Client: Which surface of the target does this nanobody cover?

Consultant: It spans the end of a helix, an acidic loop and the C-terminal tail of a peptidase C26 family protein from Actinomycetes. Every structure and outcome here comes from computational prediction, not measurement.

Client: The target sequence is: MNDERPVIAVTLDFSILPGFVHWKDMFRGLVAADAVPLAIDCGRPRTDLEHLLSTVDGLLISGGSDVDPALYGGDTNDPLVTRINRDLDENELTALRIARTRGIPVLAICRGAQLTNVALGGTLYADLARDRQGETRHSRSEKALARALHLVTIEAGTLLAKWMGVDGTVAVNSQHHQGIRVLASSARAAAYTDDGLTEAFEIDDEDIVAVQWHPEVLWRTEAHAMQLLRGFANRCAQSALGV

The starting binder, numbered sequentially like the target rather than by an antibody scheme, is: QVQLQESGGGLVAAGGSLRLSCAASGNLDDIIRMGWYRQAPGKERELVASITINGRTGYADSVKGRFTISRDNAKNTVYLAMASLKPEDTAVYYCAAVLAYSNWGTPRRRNEPDYWGQGTQVTVSS

What do the binder edits Arg56→Phe, Thr106→Ser, Arg108→Leu and Arg109→His do in round one?

Consultant: Arg56 rests on target Glu4 and Leu241, Thr106 grazes target Arg100, Arg108 hydrogen-bonds to the backbone there, and Arg109 salt-bridges target Asp205. The variant ranks far worse, with no reliable pose. Removing three arginines may spoil the charge match.

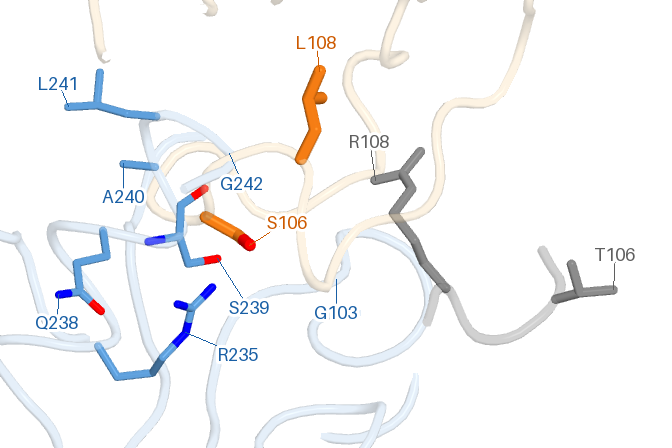
Arg108→Leu and Thr106→Ser are overlaid on the earlier pose near target Gly103 and Leu241, with old side chains gray, new ones orange and target residues blue. The close-ups each come from a single predicted structure, whose polar contacts are dashed; only those that persist from model to model count as bonds in the text.

Client: What about Ile32→Leu with Gly105→Asp?

Consultant: Ile32 brushes target Arg102, and Gly105 target Thr101. This pair ranks much worse and cannot be confidently placed, which such faint contacts do not explain.

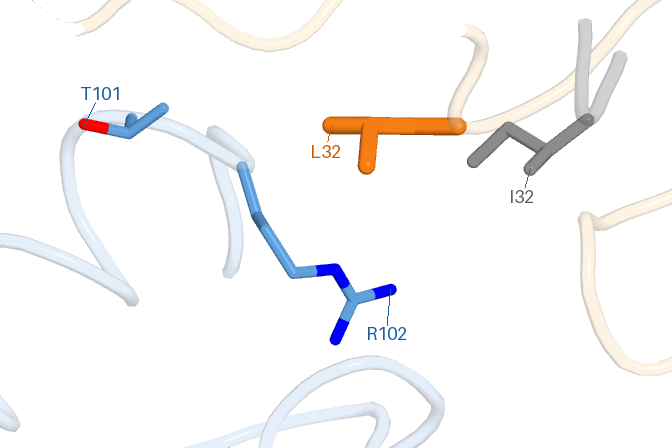
Ile32→Leu appears with target Thr101 and Arg102.

Client: And Tyr101→Arg with Trp104→Leu, in CDR3?

Consultant: Tyr101 lies against target Glu50, Ile98 and Arg102, while Trp104 has no steady partner. The ranking is essentially unchanged, so the start remains the incumbent. Arg101 only skims target Glu50, but binder Ser102 settles against target Thr101, perhaps compensating.

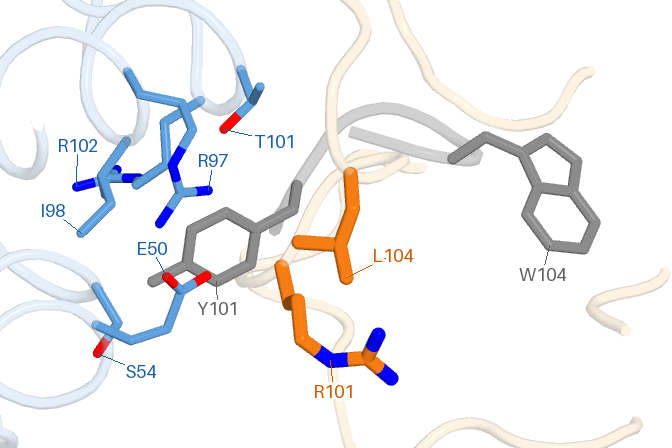
Tyr101→Arg and Trp104→Leu appear with target Glu50, Ile98 and Thr101.

Client: Round four brings Arg33→Thr, Arg56→Tyr, Thr57→Tyr and Asn111→Ala.

Consultant: All four original residues meet the target's tail, Thr57 only lightly, and Asn111 also hydrogen-bonds to target Arg235. The result ranks far worse and lacks a dependable pose, plausibly because several tail contacts change together.

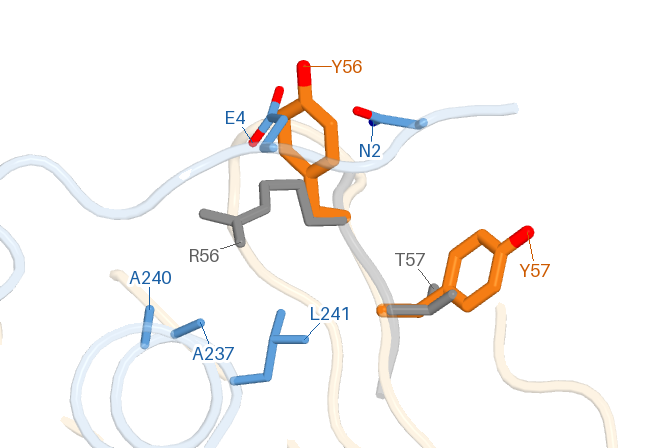
Arg56→Tyr and Thr57→Tyr are overlaid on the earlier pose near target Glu4 and Leu241.

Client: How do Arg33→Lys and Gly105→Asn fare?

Consultant: Arg33, in CDR1, leans on target Leu241 and Gly242, and Gly105 grazes target Thr101. They rank far worse, leaving the placement uncertain. Lysine keeps the charge, so arginine's shape may matter, but either edit could be responsible.

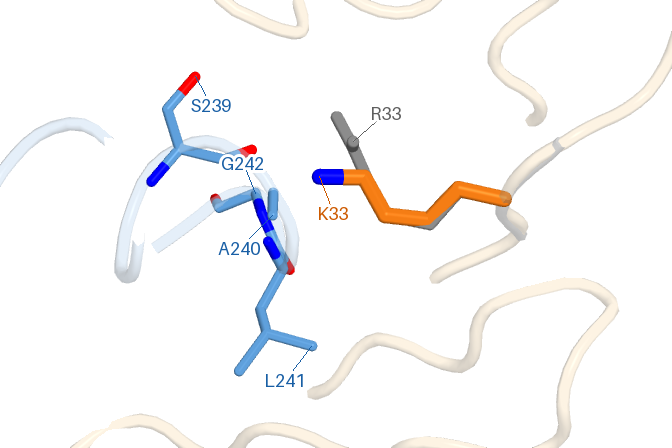
Arg33→Lys is overlaid on the earlier pose near target Leu241 and Gly242.

Client: Next come Thr57→Val, Tyr59→Trp, Gly105→Lys and Arg110→His.

Consultant: The first three positions touch little or nothing, whereas Arg110 salt-bridges target Asp204 and Asp207. The design ranks much worse, and no trustworthy pose emerges. Histidine, shorter and mostly neutral, probably suits those aspartates poorly, though its effect is not isolated.

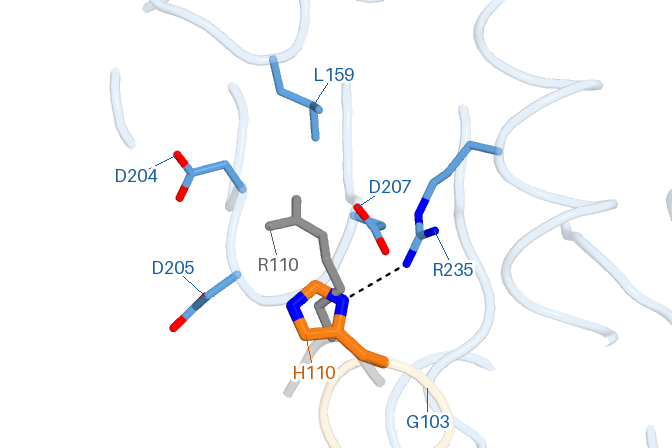
Arg110→His appears with target Asp204, Asp205 and Asp207.

Client: What of Ile32→Leu, Tyr101→Arg, Trp104→Leu and Pro113→Val?

Consultant: Ile32 brushes target Arg102, Tyr101 hydrogen-bonds to target Glu50's backbone, and Trp104 and Pro113 lack steady partners. This set ranks better and becomes the incumbent. Leu104 now nestles against target Arg97 and Ile98, although Arg101 only grazes target Thr101, and binder Ser102 and Arg108 each lose a hydrogen bond. The new nonpolar packing may help, but the edits at 101 and 104 are neutral in round three, so the gain apparently needs Leu32, Val113 or both.

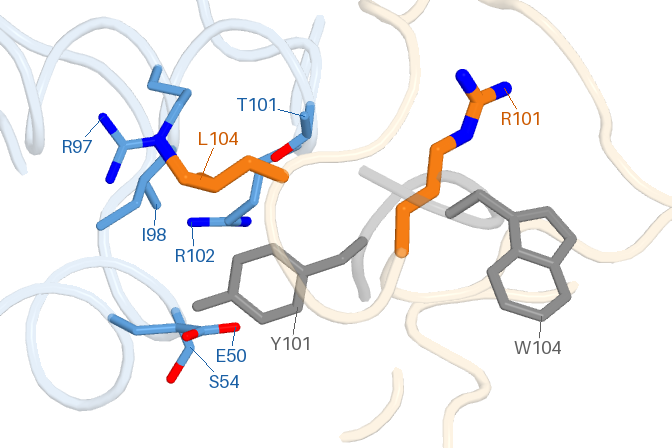
Tyr101→Arg and Trp104→Leu appear with target Arg97, Ile98 and Thr101.

Client: Round eight adds Arg33→Gln, Gly55→Lys, Gly58→Ile and Gly105→Ser.

Consultant: Arg33 rests on target Leu241, and the glycines make faint contact at most. Against the new incumbent it ranks far worse, without a credible pose. Lost tail packing or reduced backbone freedom could be the cause.

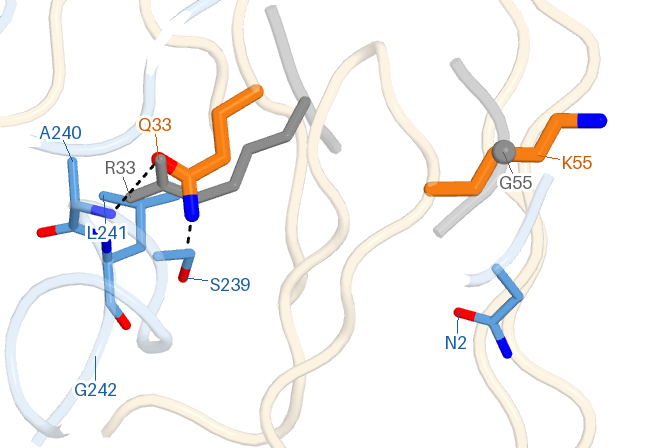
Arg33→Gln and Gly55→Lys appear with target Asn2 and Leu241.

Client: What happens with Ser102→Lys and Gly105→Asp?

Consultant: Ser102 now has no steady contact, and Gly105 skims target Thr101. The pair ranks about level and is not kept. Neither new charge finds a partner, which may be why.

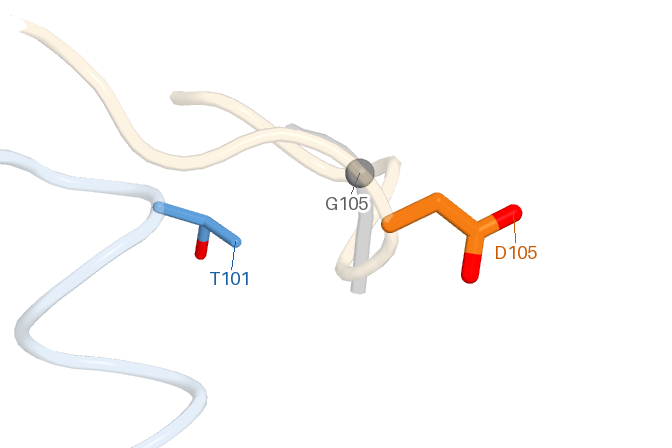
Gly105→Asp appears with target Thr101.

Client: And Ile53→Ser with Leu99→Val?

Consultant: Neither Ile53 in CDR2 nor Leu99 in CDR3 steadily touches the target. The variant ranks better, and both edits carry forward. The smaller replacements make no steady contact either, so the contacts offer no explanation; an effect on loop shape is possible.

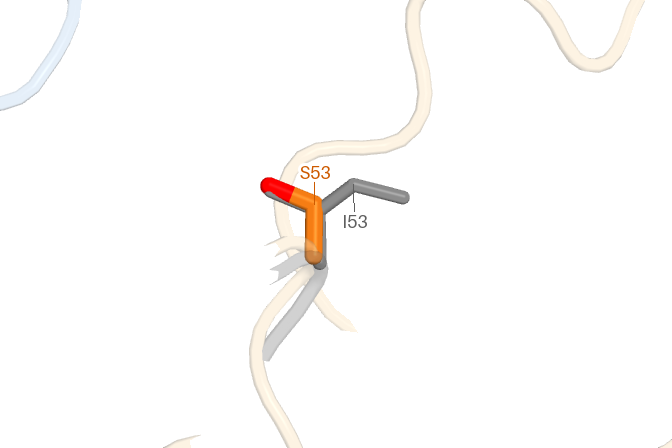
Ile53→Ser appears with no target residue close enough to draw.

Client: Round eleven tries Thr52→Trp and Asn103→Trp.

Consultant: Thr52 brushes target Ala240 and Leu241, while Asn103 hydrogen-bonds to target Glu50 and lies against Ile98. Together the edits rank far worse. Trp52 bonds to target Ala240's backbone and Trp103 covers target Thr94, Arg97 and Ile98, but the Glu50 bond disappears, as does binder Arg33's packing on the tail. The added bulk seems to displace more useful contacts.

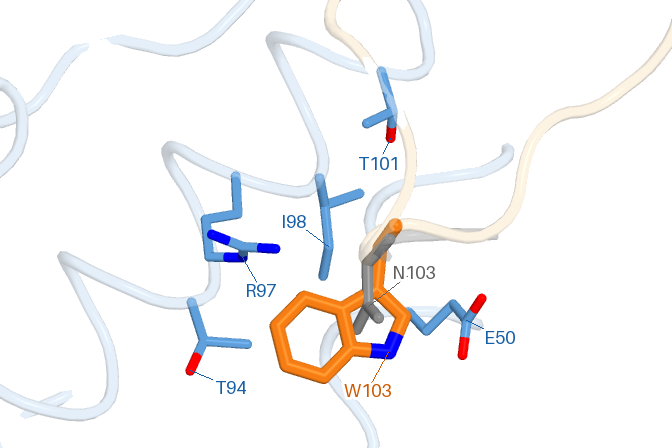
Asn103→Trp appears with target Glu50, Thr94, Arg97 and Ile98.

Client: How about Thr57→Ser, Arg101→Lys, Gly105→Phe and Pro107→Lys?

Consultant: Pro107 sits against target Arg100, and the others make only glancing contacts. This design ranks much worse. Lys107 trades that packing for a salt bridge to target Glu206, and Phe105 finds no partner. Losing proline's rigidity might unsettle CDR3, though four edits share the result.

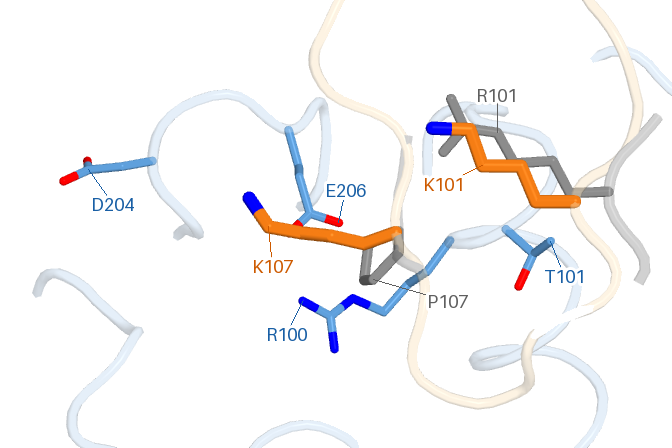
Pro107→Lys and Arg101→Lys appear with target Arg100, Thr101 and Glu206.

Client: What do Ser102→Lys and Gly105→Asp do on the present incumbent?

Consultant: Both old residues graze target Thr101, and Ser102 also target Glu50. This time the pair ranks better and is kept. Asp105 salt-bridges target Arg97, while Lys102 has no steady partner. Leu104 gains packing with target Ile98 and a backbone hydrogen bond to target Thr101, and Leu32 meets target Arg102, although Arg110 lets go of target Asp204. Only Ser53 and Val99 distinguish this from round nine, so they may position the loop for the new charge pairing.

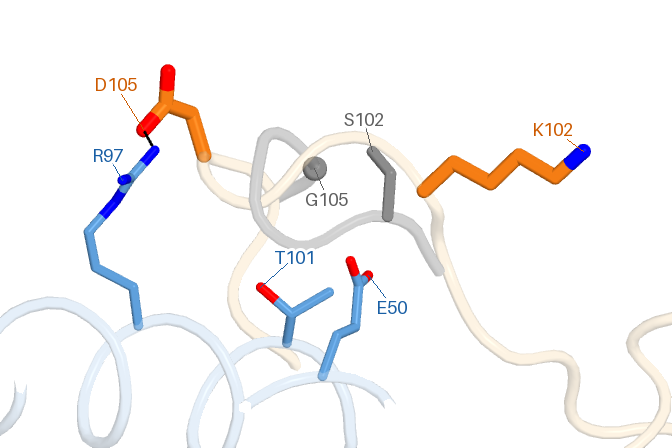
Gly105→Asp and Ser102→Lys appear with target Glu50, Arg97 and Thr101.

Client: Next are Ser50→Pro, Gly58→Pro, Asn103→Glu and Leu104→Ile.

Consultant: Ser50 hydrogen-bonds to target Leu241's backbone, Leu104 covers target Arg97, Ile98 and Thr101, and the other two touch lightly. The combination ranks far worse. Pro50 presses on the tail but cannot donate a hydrogen bond, and Ile104 shifts to target Arg97 and Arg100. The lost bonds probably outweigh the contacts gained elsewhere.

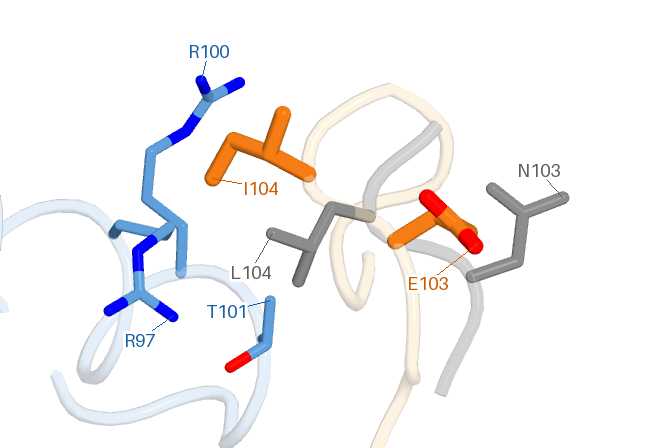
Leu104→Ile and Asn103→Glu appear near target Arg97, Arg100 and Thr101, with the old binder overlaid on the new pose.

Client: And Arg101→Asn with Pro107→Ser?

Consultant: Arg101 rests on target Thr101, and Pro107 on target Arg100. The variant ranks much worse. The binder shifts, gaining a backbone bond from Asn101 to target Thr101 and salt bridges to target Asp3 and Glu4, while its Leu104 and Arg108 lose their backbone bonds to the helix. Again, proline may be bracing CDR3.

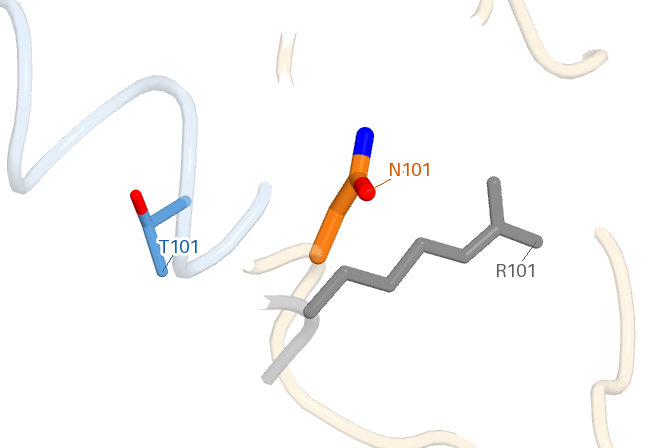
Arg101→Asn appears near target Thr101, with the old binder overlaid on the new pose.

Client: What about Asp29→Phe and Asn111→Gly?

Consultant: Asp29 has no steady contact, while Asn111 hydrogen-bonds to target Arg235 and the backbone of target Val243. These edits rank far worse, with no reliable placement. Glycine lacks asparagine's amide side chain, a likely cost, though Phe29 may contribute.

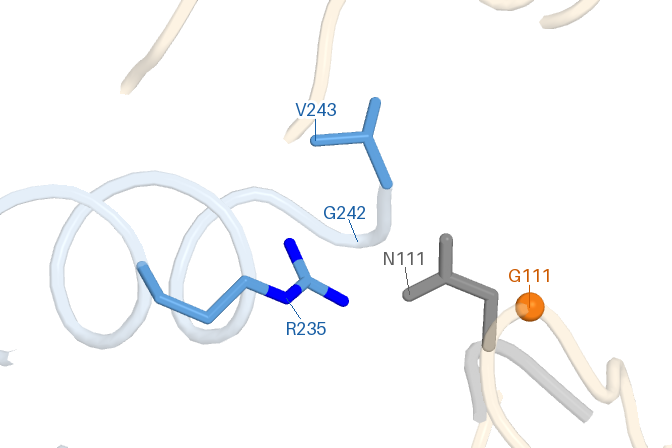
Asn111→Gly appears with target Arg235, Gly242 and Val243.

Client: Which design is best overall?

Consultant: The one from round thirteen, which ranks far better than the start and has a confidently predicted interface. It carries Ile32→Leu, Ile53→Ser, Leu99→Val, Tyr101→Arg, Ser102→Lys, Trp104→Leu, Gly105→Asp and Pro113→Val.

Its sequence is: QVQLQESGGGLVAAGGSLRLSCAASGNLDDILRMGWYRQAPGKERELVASITSNGRTGYADSVKGRFTISRDNAKNTVYLAMASLKPEDTAVYYCAAVVARKNLDTPRRRNEVDYWGQGTQVTVSS

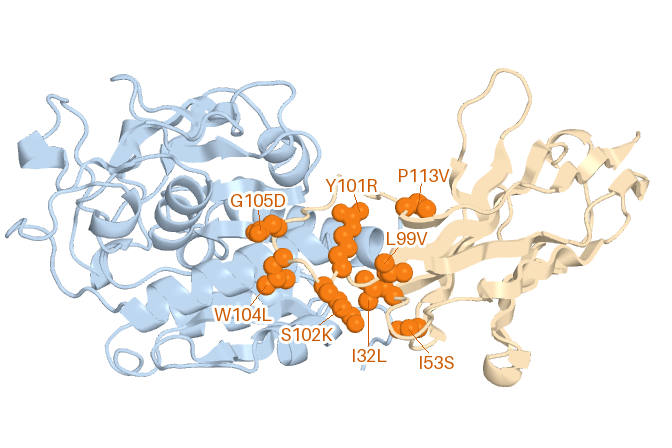
The whole complex shows the target pale blue, the binder pale orange and the changed side chains as orange spheres.

Client: So what does this target want from a binder?

Consultant: The predictions favor an interface led by CDR3. Along the helix, that means a medium-sized nonpolar Leu104 on target Arg97 and Ile98, an acidic Asp105 facing target Arg97, a rigid Pro107 against target Arg100, and Arg108 bonding backbone to backbone there. The acidic loop calls for long positive side chains, with Arg109 and Arg110 pairing with target Asp205 and Asp207. At the tail, they favor small hydrogen-bonding residues at binder Ser50 and Asn111, with packing from binder Arg33 and framework Leu47. Binder Arg56 adds a salt bridge to target Asp57.

They disfavor replacing the binder's Arg33 or its stretch from Pro107 to Asn111, and adding tryptophans at 52 and 103, although all that evidence comes from grouped edits. They also reward attention to residues outside the interface, since the Lys102 and Asp105 pair helps only once Ser53 and Val99 are in place.